Researcher: The target is an acyl carrier protein from Streptomyces. Its site spans the start of the first helix, two loops and neighbouring helical stretches, and the binder is an antibody Fv.

Target sequence: MTAYDTLKKIFVDDLKVPDDLIAPDATLKDIEFDSLALVELTVILERDLGVEIHEDELKELATLGDMARLVDERVAQAHA

Starting Fv: VH: QVQLQESGPGLVKPSETLSLTCTVSGFSVNKYNSHWVRQAPGKGLEWLGVIQRMGNTFYNTPFTSRLTISVDTSKNQFSLKLSSVTAADTAVYYCARTDHAVLDHWGQGTLVTVSS VL: EIVLTQSPDFQSVTPKEKVTITCRASQSADDVLHWYQQKPDQSPKLLIKHANELESGIPSRFSGSGSGTDFTLTINSLEAEDAATYYCQQGLSQPLTFGQGTKLEIK

Predicted complex (target, then binder):
Amino acid sequence: MTAYDTLKKIFVDDLKVPDDLIAPDATLKDIEFDSLALVELTVILERDLGVEIHEDELKELATLGDMARLVDERVAQAHA
Amino acid sequence: QVQLQESGPGLVKPSETLSLTCTVSGFSVNKYNSHWVRQAPGKGLEWLGVIQRMGNTFYNTPFTSRLTISVDTSKNQFSLKLSSVTAADTAVYYCARTDHAVLDHWGQGTLVTVSS
Amino acid sequence: EIVLTQSPDFQSVTPKEKVTITCRASQSADDVLHWYQQKPDQSPKLLIKHANELESGIPSRFSGSGSGTDFTLTINSLEAEDAATYYCQQGLSQPLTFGQGTKLEIK
């Protein structure tokens, strides 16, 4: 399962984002994320993928696809 | 029917600003992300940048200092300005849109030649 | 930046043969990898989206496969009208990037 697919499941199942708002080129504003949702996302990413990503890093990203790329990089670093 | 059409001058002098407009129909420009892509003669496709439906812009690294993409929602158009052009900017320029990160519709392209 | 490298750059092909074009990503593009066909003096035309989804109106002889870093476009039983340049493109992460292109010509 790709990092993007994993993020999409987290958004839909855990964070209750409507599925039709989610696309790789969507922004945090497009999916109506606030600071609380970002903090919840960081907790879920550590729990499920074992990666540490701070909400400030997530705020700096342009799109959900960029977020998936960051997750992929951190997962790869954790296994190196 | 989704359509995009590029328009603007086909000849631009070096050091001047290349300016193009994409007129769209069959969708509203503020509902999709709007892109510019170019192709130098005999070369491959080069992504220039995007204006997202919410107004944010992102430019490919070589163009960050020279490129401006803007939108006019009332005319259902988006535009490209590329400043300080050289012969290396001679290309066919395409406008396109993304749907779920897919460039699914493209304009027909317009050749812009940079020459004295 | 995700760099896409296509192989081969050029291929001369016989009608009715199977053609395979590969696209390798420098880092994972997940499944956000698309294929385009471009004929001379035309704009690119979407063939395959999200690695393996055939676009409406595209003949079923075209197919795509792959995920992550290795992707393939296949033309089963090539037809003369398939002579064109083919590009892969990743839409996962900005900047959006294209492969360098694969030109197919008919023998």

Modeller: All structures and outcomes here are predictions from a model, with no experiment behind them. H: and L: mark the binder's heavy and light chains, target residues have no prefix, and numbering is sequential along each chain. Each step is compared with the parent, the best design so far.

Researcher: What does H:A101S do in CDR-H3?

Modeller: Computed binding goes down. The alanine rests against P24 and D25, and its backbone hydrogen-bonds to D25. The serine variant cannot be placed reliably, so it is only an inference that a hydroxyl suits this close contact less well than a plain methyl.

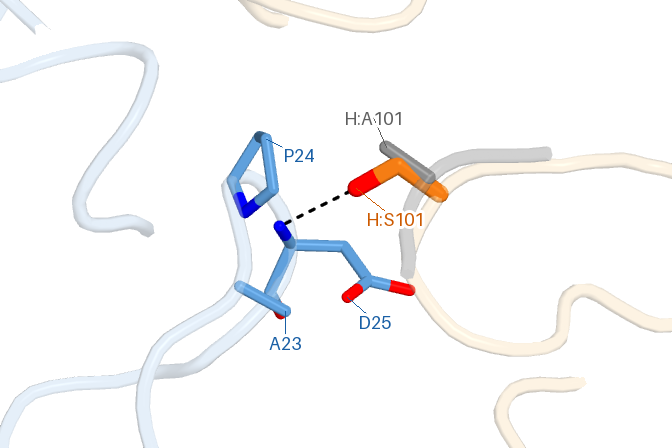
H:A101S beside A23, P24 and D25, with the old side chain gray, the new one orange and target residues blue. Dashes in these pictures mark polar contacts in a single prediction; a bond that most other predictions lack is treated as absent in the text.

Researcher: And H:T98M in CDR-H3 together with L:Q27Y in CDR-L1?

Modeller: Computed binding goes up, and this becomes the parent. H:M98 trades threonine's hydrogen bond to D25 for packing against it, while L:Y27 lies against R69, as the glutamine does. H:A101 loses its packing with D25, and L:S93 its hydrogen bond to R69. The larger side chains may cover more surface, but neither substitution can be credited alone.

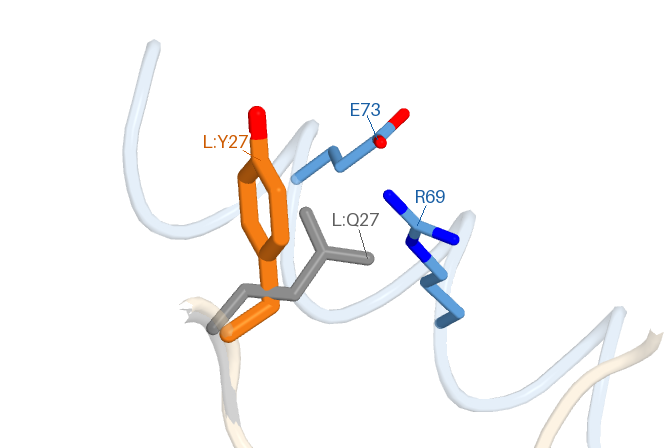
L:Q27Y with R69 and E73.

Researcher: How does H:Q52N fare in CDR-H2?

Modeller: It is far less likely to bind, by the model. The glutamine only grazes T27, A62 and T63, yet shortening it by one carbon leaves no dependable bound structure. Reach may matter, though such light contacts don't explain so large a loss.

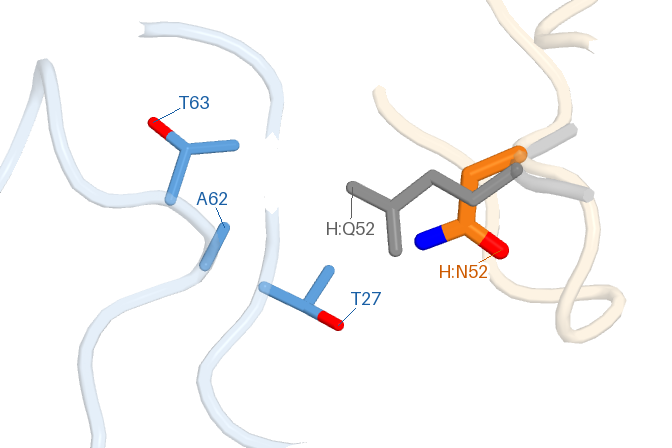
H:Q52N near T27, A62 and T63.

Researcher: What about H:M98N, back in CDR-H3?

Modeller: Computed binding falls. Methionine lies against D25, whereas the shorter, polar asparagine hardly reaches it. That suggests this position needs real contact with D25, and the methionine stays.

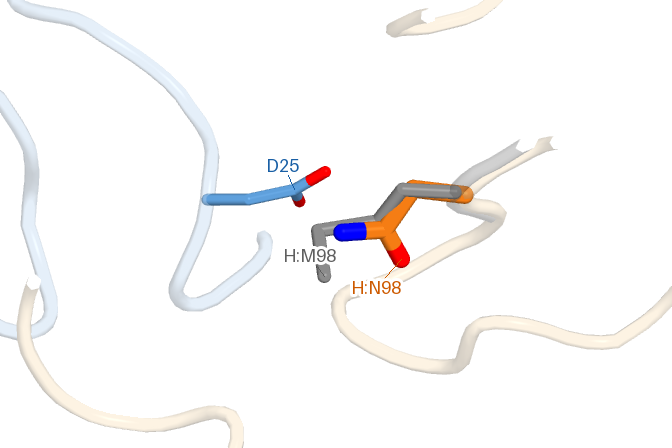
H:M98N next to D25.

Researcher: What happens with H:Q52L?

Modeller: Computed binding drops sharply. Branched, nonpolar leucine replaces the amide that skims T27, A62 and T63, and the model settles on no clear arrangement. Since asparagine also does badly, the position probably needs both glutamine's length and its polar tip.

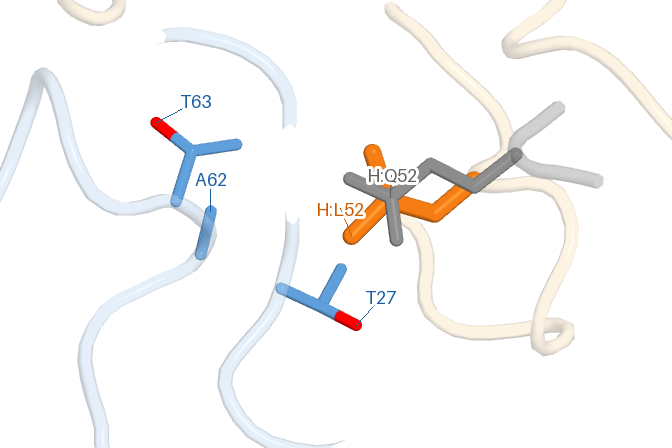
H:Q52L with T27, A62 and T63.

Researcher: And the CDR-L3 pair, L:L92T and L:Q94H?

Modeller: By the model, that variant is much less likely to bind. In the parent, L:L92 covers G65 and the backbone of L:Q94 hydrogen-bonds to D66. Threonine may be too short to reach the flat surface at the glycine, but the variant has no trustworthy placement, and either substitution could be responsible.

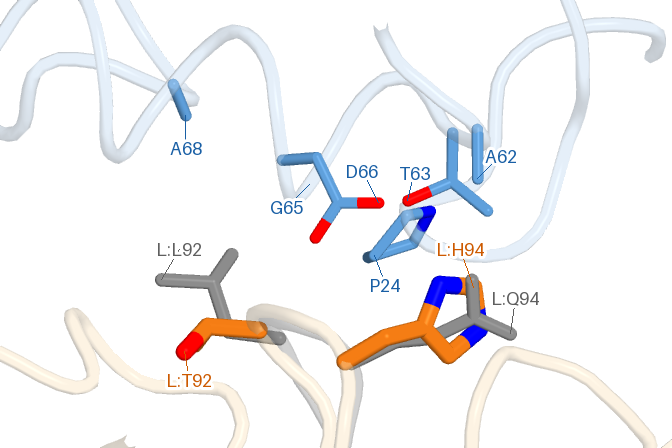
L:L92T and L:Q94H laid onto the parent's pose, near P24, G65 and D66.

Researcher: What does L:D30E do in CDR-L1?

Modeller: Computed binding rises greatly, giving a new parent. The aspartate touches T2 and Y4 and hydrogen-bonds to the Y4 backbone. Glutamate keeps that bond and adds others to T2 and the A3 backbone, although it remains near the like-charged D72 and L:V32 loses contact with P24. The first turn of a helix exposes backbone NH groups that welcome a carboxylate, and the extra carbon probably helps it reach them.

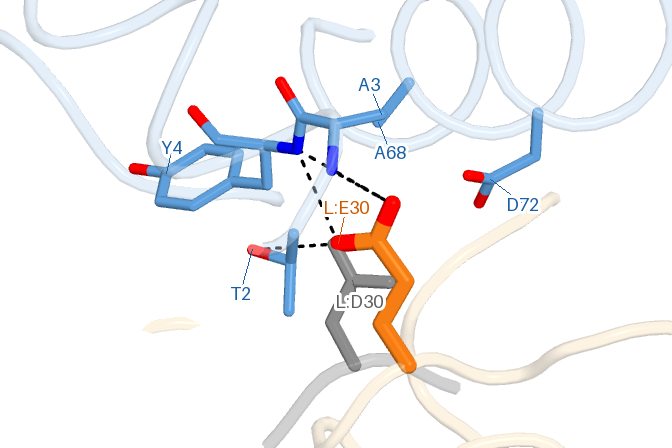
L:D30E with T2, A3, Y4 and D72.

Researcher: How about L:S93L in CDR-L3?

Modeller: That sends computed binding steeply down. Serine hydrogen-bonds to D66 and touches R69, while leucine touches both but cannot make the bond. The bond from the L:Q94 backbone to D66 also goes, as does the hold of L:E30 on A3. New packing by L:Y27 and L:V32 apparently cannot repay the cost of stripping a carboxylate of its partners.

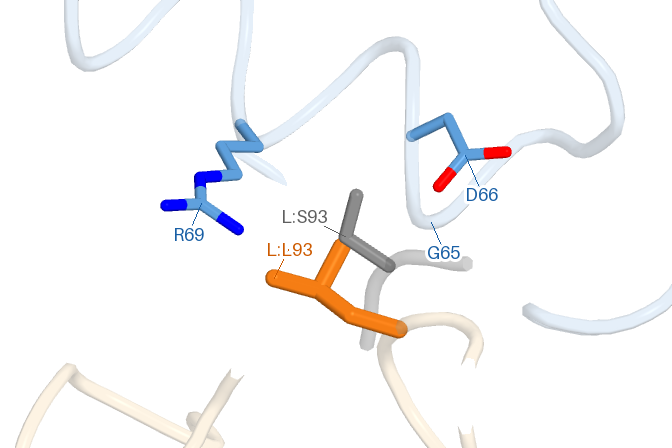
L:S93L beside G65, D66 and R69.

Researcher: And L:Q94W, next door?

Modeller: The model makes it far less likely to bind. Tryptophan keeps the backbone bond to D66 and adds contact with D25, A62 and T63, and other light-chain residues gain contacts too. These gains don't explain the loss, though a bulky ring might hinder the hydration of D25.

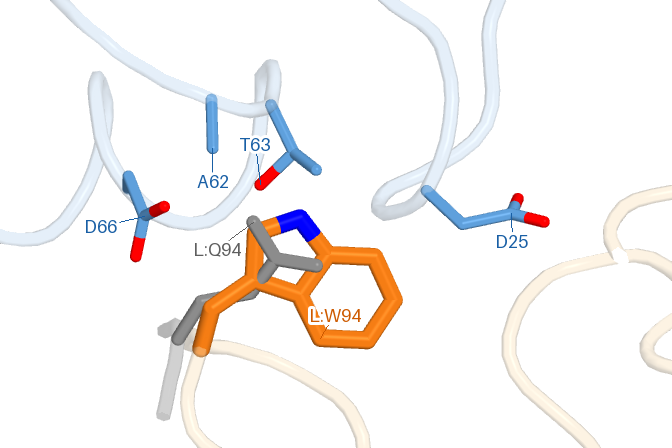
L:Q94W among D25, A62, T63 and D66.

Researcher: What comes of H:N56E in CDR-H2?

Modeller: Computed binding goes up by a large margin, and the substitution is carried forward. Asparagine has no lasting contact with the target, but glutamate hydrogen-bonds to T27 and lies along T27 and K29, whose positive charge may suit it. Around it, H:Q52 gains a hydrogen bond to the D25 backbone, the H:M54 backbone gains one to K29, and H:F58 meets T27. The whole loop seems to seat better, although the light chain gives up some packing with A3 and R69.

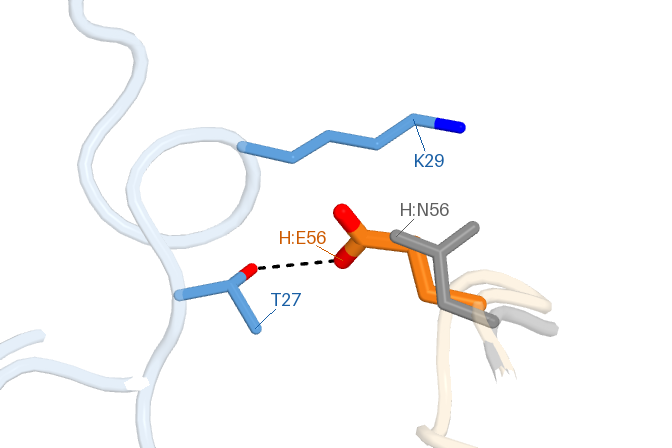
H:N56E with T27 and K29.

Researcher: On this parent, what does the reversal L:E30D do?

Modeller: Computed binding goes down. Aspartate still hydrogen-bonds to T2 and the Y4 backbone, but it no longer nestles against Y4, and the bond from H:M54 to K29 disappears. The charge is unchanged, which again points to glutamate's length.

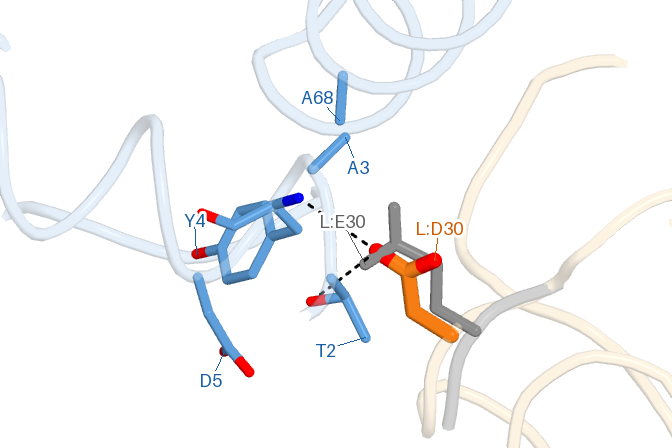
L:E30D near T2, A3, Y4 and D5.

Researcher: What about H:R53W in CDR-H2?

Modeller: It is less likely to bind, by the model. Arginine's salt bridge with the target's D30 gives way to a hydrogen bond and packing from tryptophan. Hydrogen bonds from H:M54 to K29 and from L:Y27 to D72 are lost, so the rigid ring may disturb the wider fit.

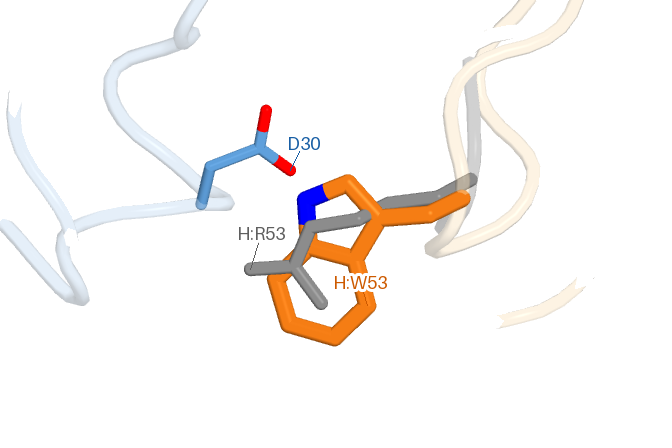
H:R53W facing the target's D30.

Researcher: And L:Y27W in CDR-L1?

Modeller: Computed binding is about level, so the parent keeps tyrosine. Both rings lie against R69 and E73 and hydrogen-bond to D72. Tryptophan lacks the bond to the E73 backbone but adds packing with D72, while L:I2 and L:S93 come against R69. Either aromatic residue with a hydrogen-bond donor seems to serve.

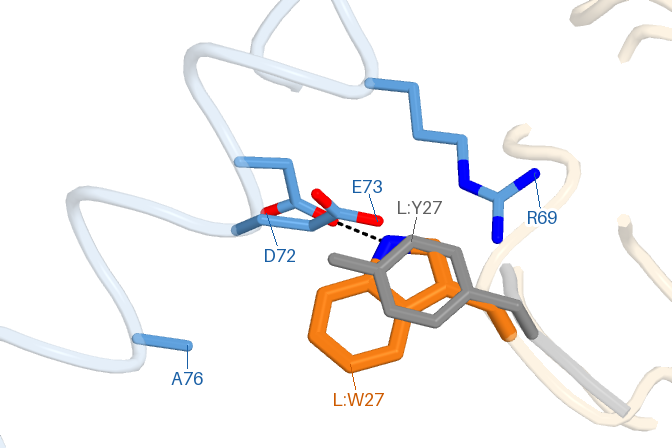
L:Y27W along R69, D72, E73 and A76.

Researcher: How does H:E56T fare?

Modeller: Computed binding falls a long way. Threonine makes no persistent contact, so glutamate's grip on T27 and K29 is gone, along with the accompanying contacts of H:Q52, H:M54 and H:F58. Like asparagine, it is short and neutral, suggesting that reach, charge or both matter here.

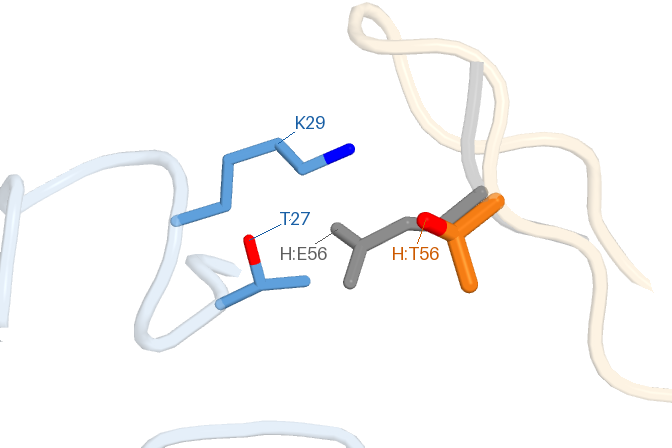
H:E56T beside T27 and K29.

Researcher: What about L:E30M in CDR-L1 with L:L92Y in CDR-L3?

Modeller: Together they make the design much less likely to bind, by the model. Methionine touches Y4 but loses the hydrogen bonds to T2 and the Y4 backbone. Tyrosine spreads beyond G65 to Y4, P24 and R69, while H:H100 leaves A23, and H:M54 and L:Y27 lose hydrogen bonds. Removing the carboxylate from the helix start is a plausible cause, but the two effects cannot be separated.

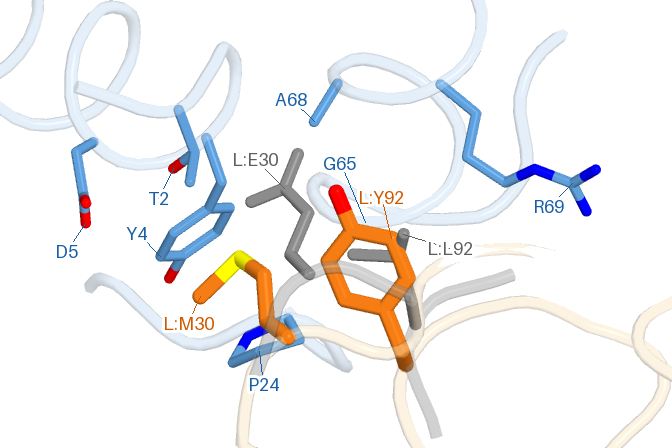
L:E30M and L:L92Y with T2, Y4, P24, G65 and R69.

Researcher: What does H:R53K do?

Modeller: Computed binding is essentially unchanged, and arginine stays. Lysine only brushes the target's D30, so the salt bridge appears dispensable. Tryptophan's loss at this position may therefore reflect its bulk or its lack of positive charge.

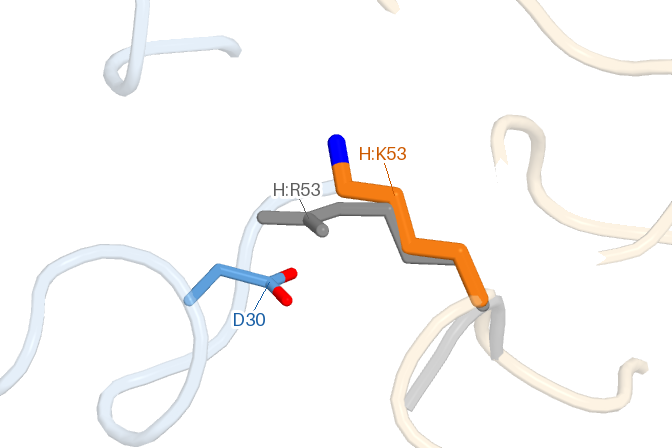
H:R53K near the target's D30.

Researcher: Which design ranks highest overall?

Modeller: The one carrying H:N56E, H:T98M, L:Q27Y and L:D30E. Its computed binding is far above that of the start, and its interface is predicted with confidence.

Its sequence: VH: QVQLQESGPGLVKPSETLSLTCTVSGFSVNKYNSHWVRQAPGKGLEWLGVIQRMGETFYNTPFTSRLTISVDTSKNQFSLKLSSVTAADTAVYYCARMDHAVLDHWGQGTLVTVSS VL: EIVLTQSPDFQSVTPKEKVTITCRASYSAEDVLHWYQQKPDQSPKLLIKHANELESGIPSRFSGSGSGTDFTLTINSLEAEDAATYYCQQGLSQPLTFGQGTKLEIK

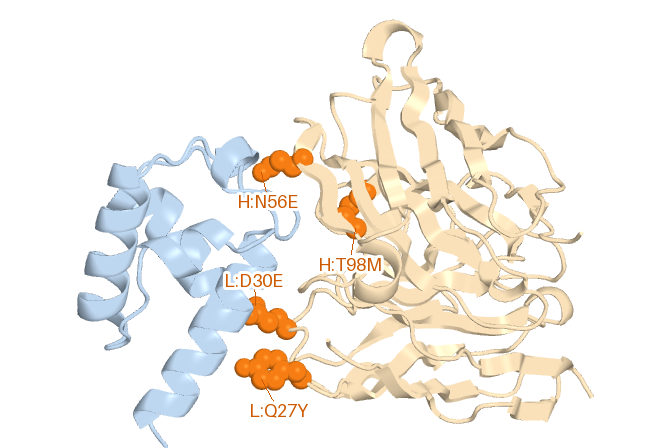
The whole final complex, with the target pale blue, the binder pale orange and side chains that differ from the start as orange spheres.

Researcher: So what does this target want from a binder?

Modeller: The predictions most clearly favor two glutamates: L:E30, reaching T2 and the backbone at the helix start, and H:E56, reaching T27 and K29. Around D25 they favor a long amide at H:Q52, a small nonpolar H:A101, and methionine over asparagine at H:M98. H:N33 also hydrogen-bonds there, though no step varies it. D66 is served by the small hydroxyl of L:S93 and the backbone of L:Q94. There is more freedom at H:R53, where either long positive residue serves, and at L:Y27, where tryptophan matches tyrosine.

The predictions argue against shortening the side chains that reach the target, replacing hydrogen-bonding groups with leucine, and putting tryptophan at H:R53 or L:Q94. On this polar site, they favor well-placed hydrogen bonds over sheer contact area.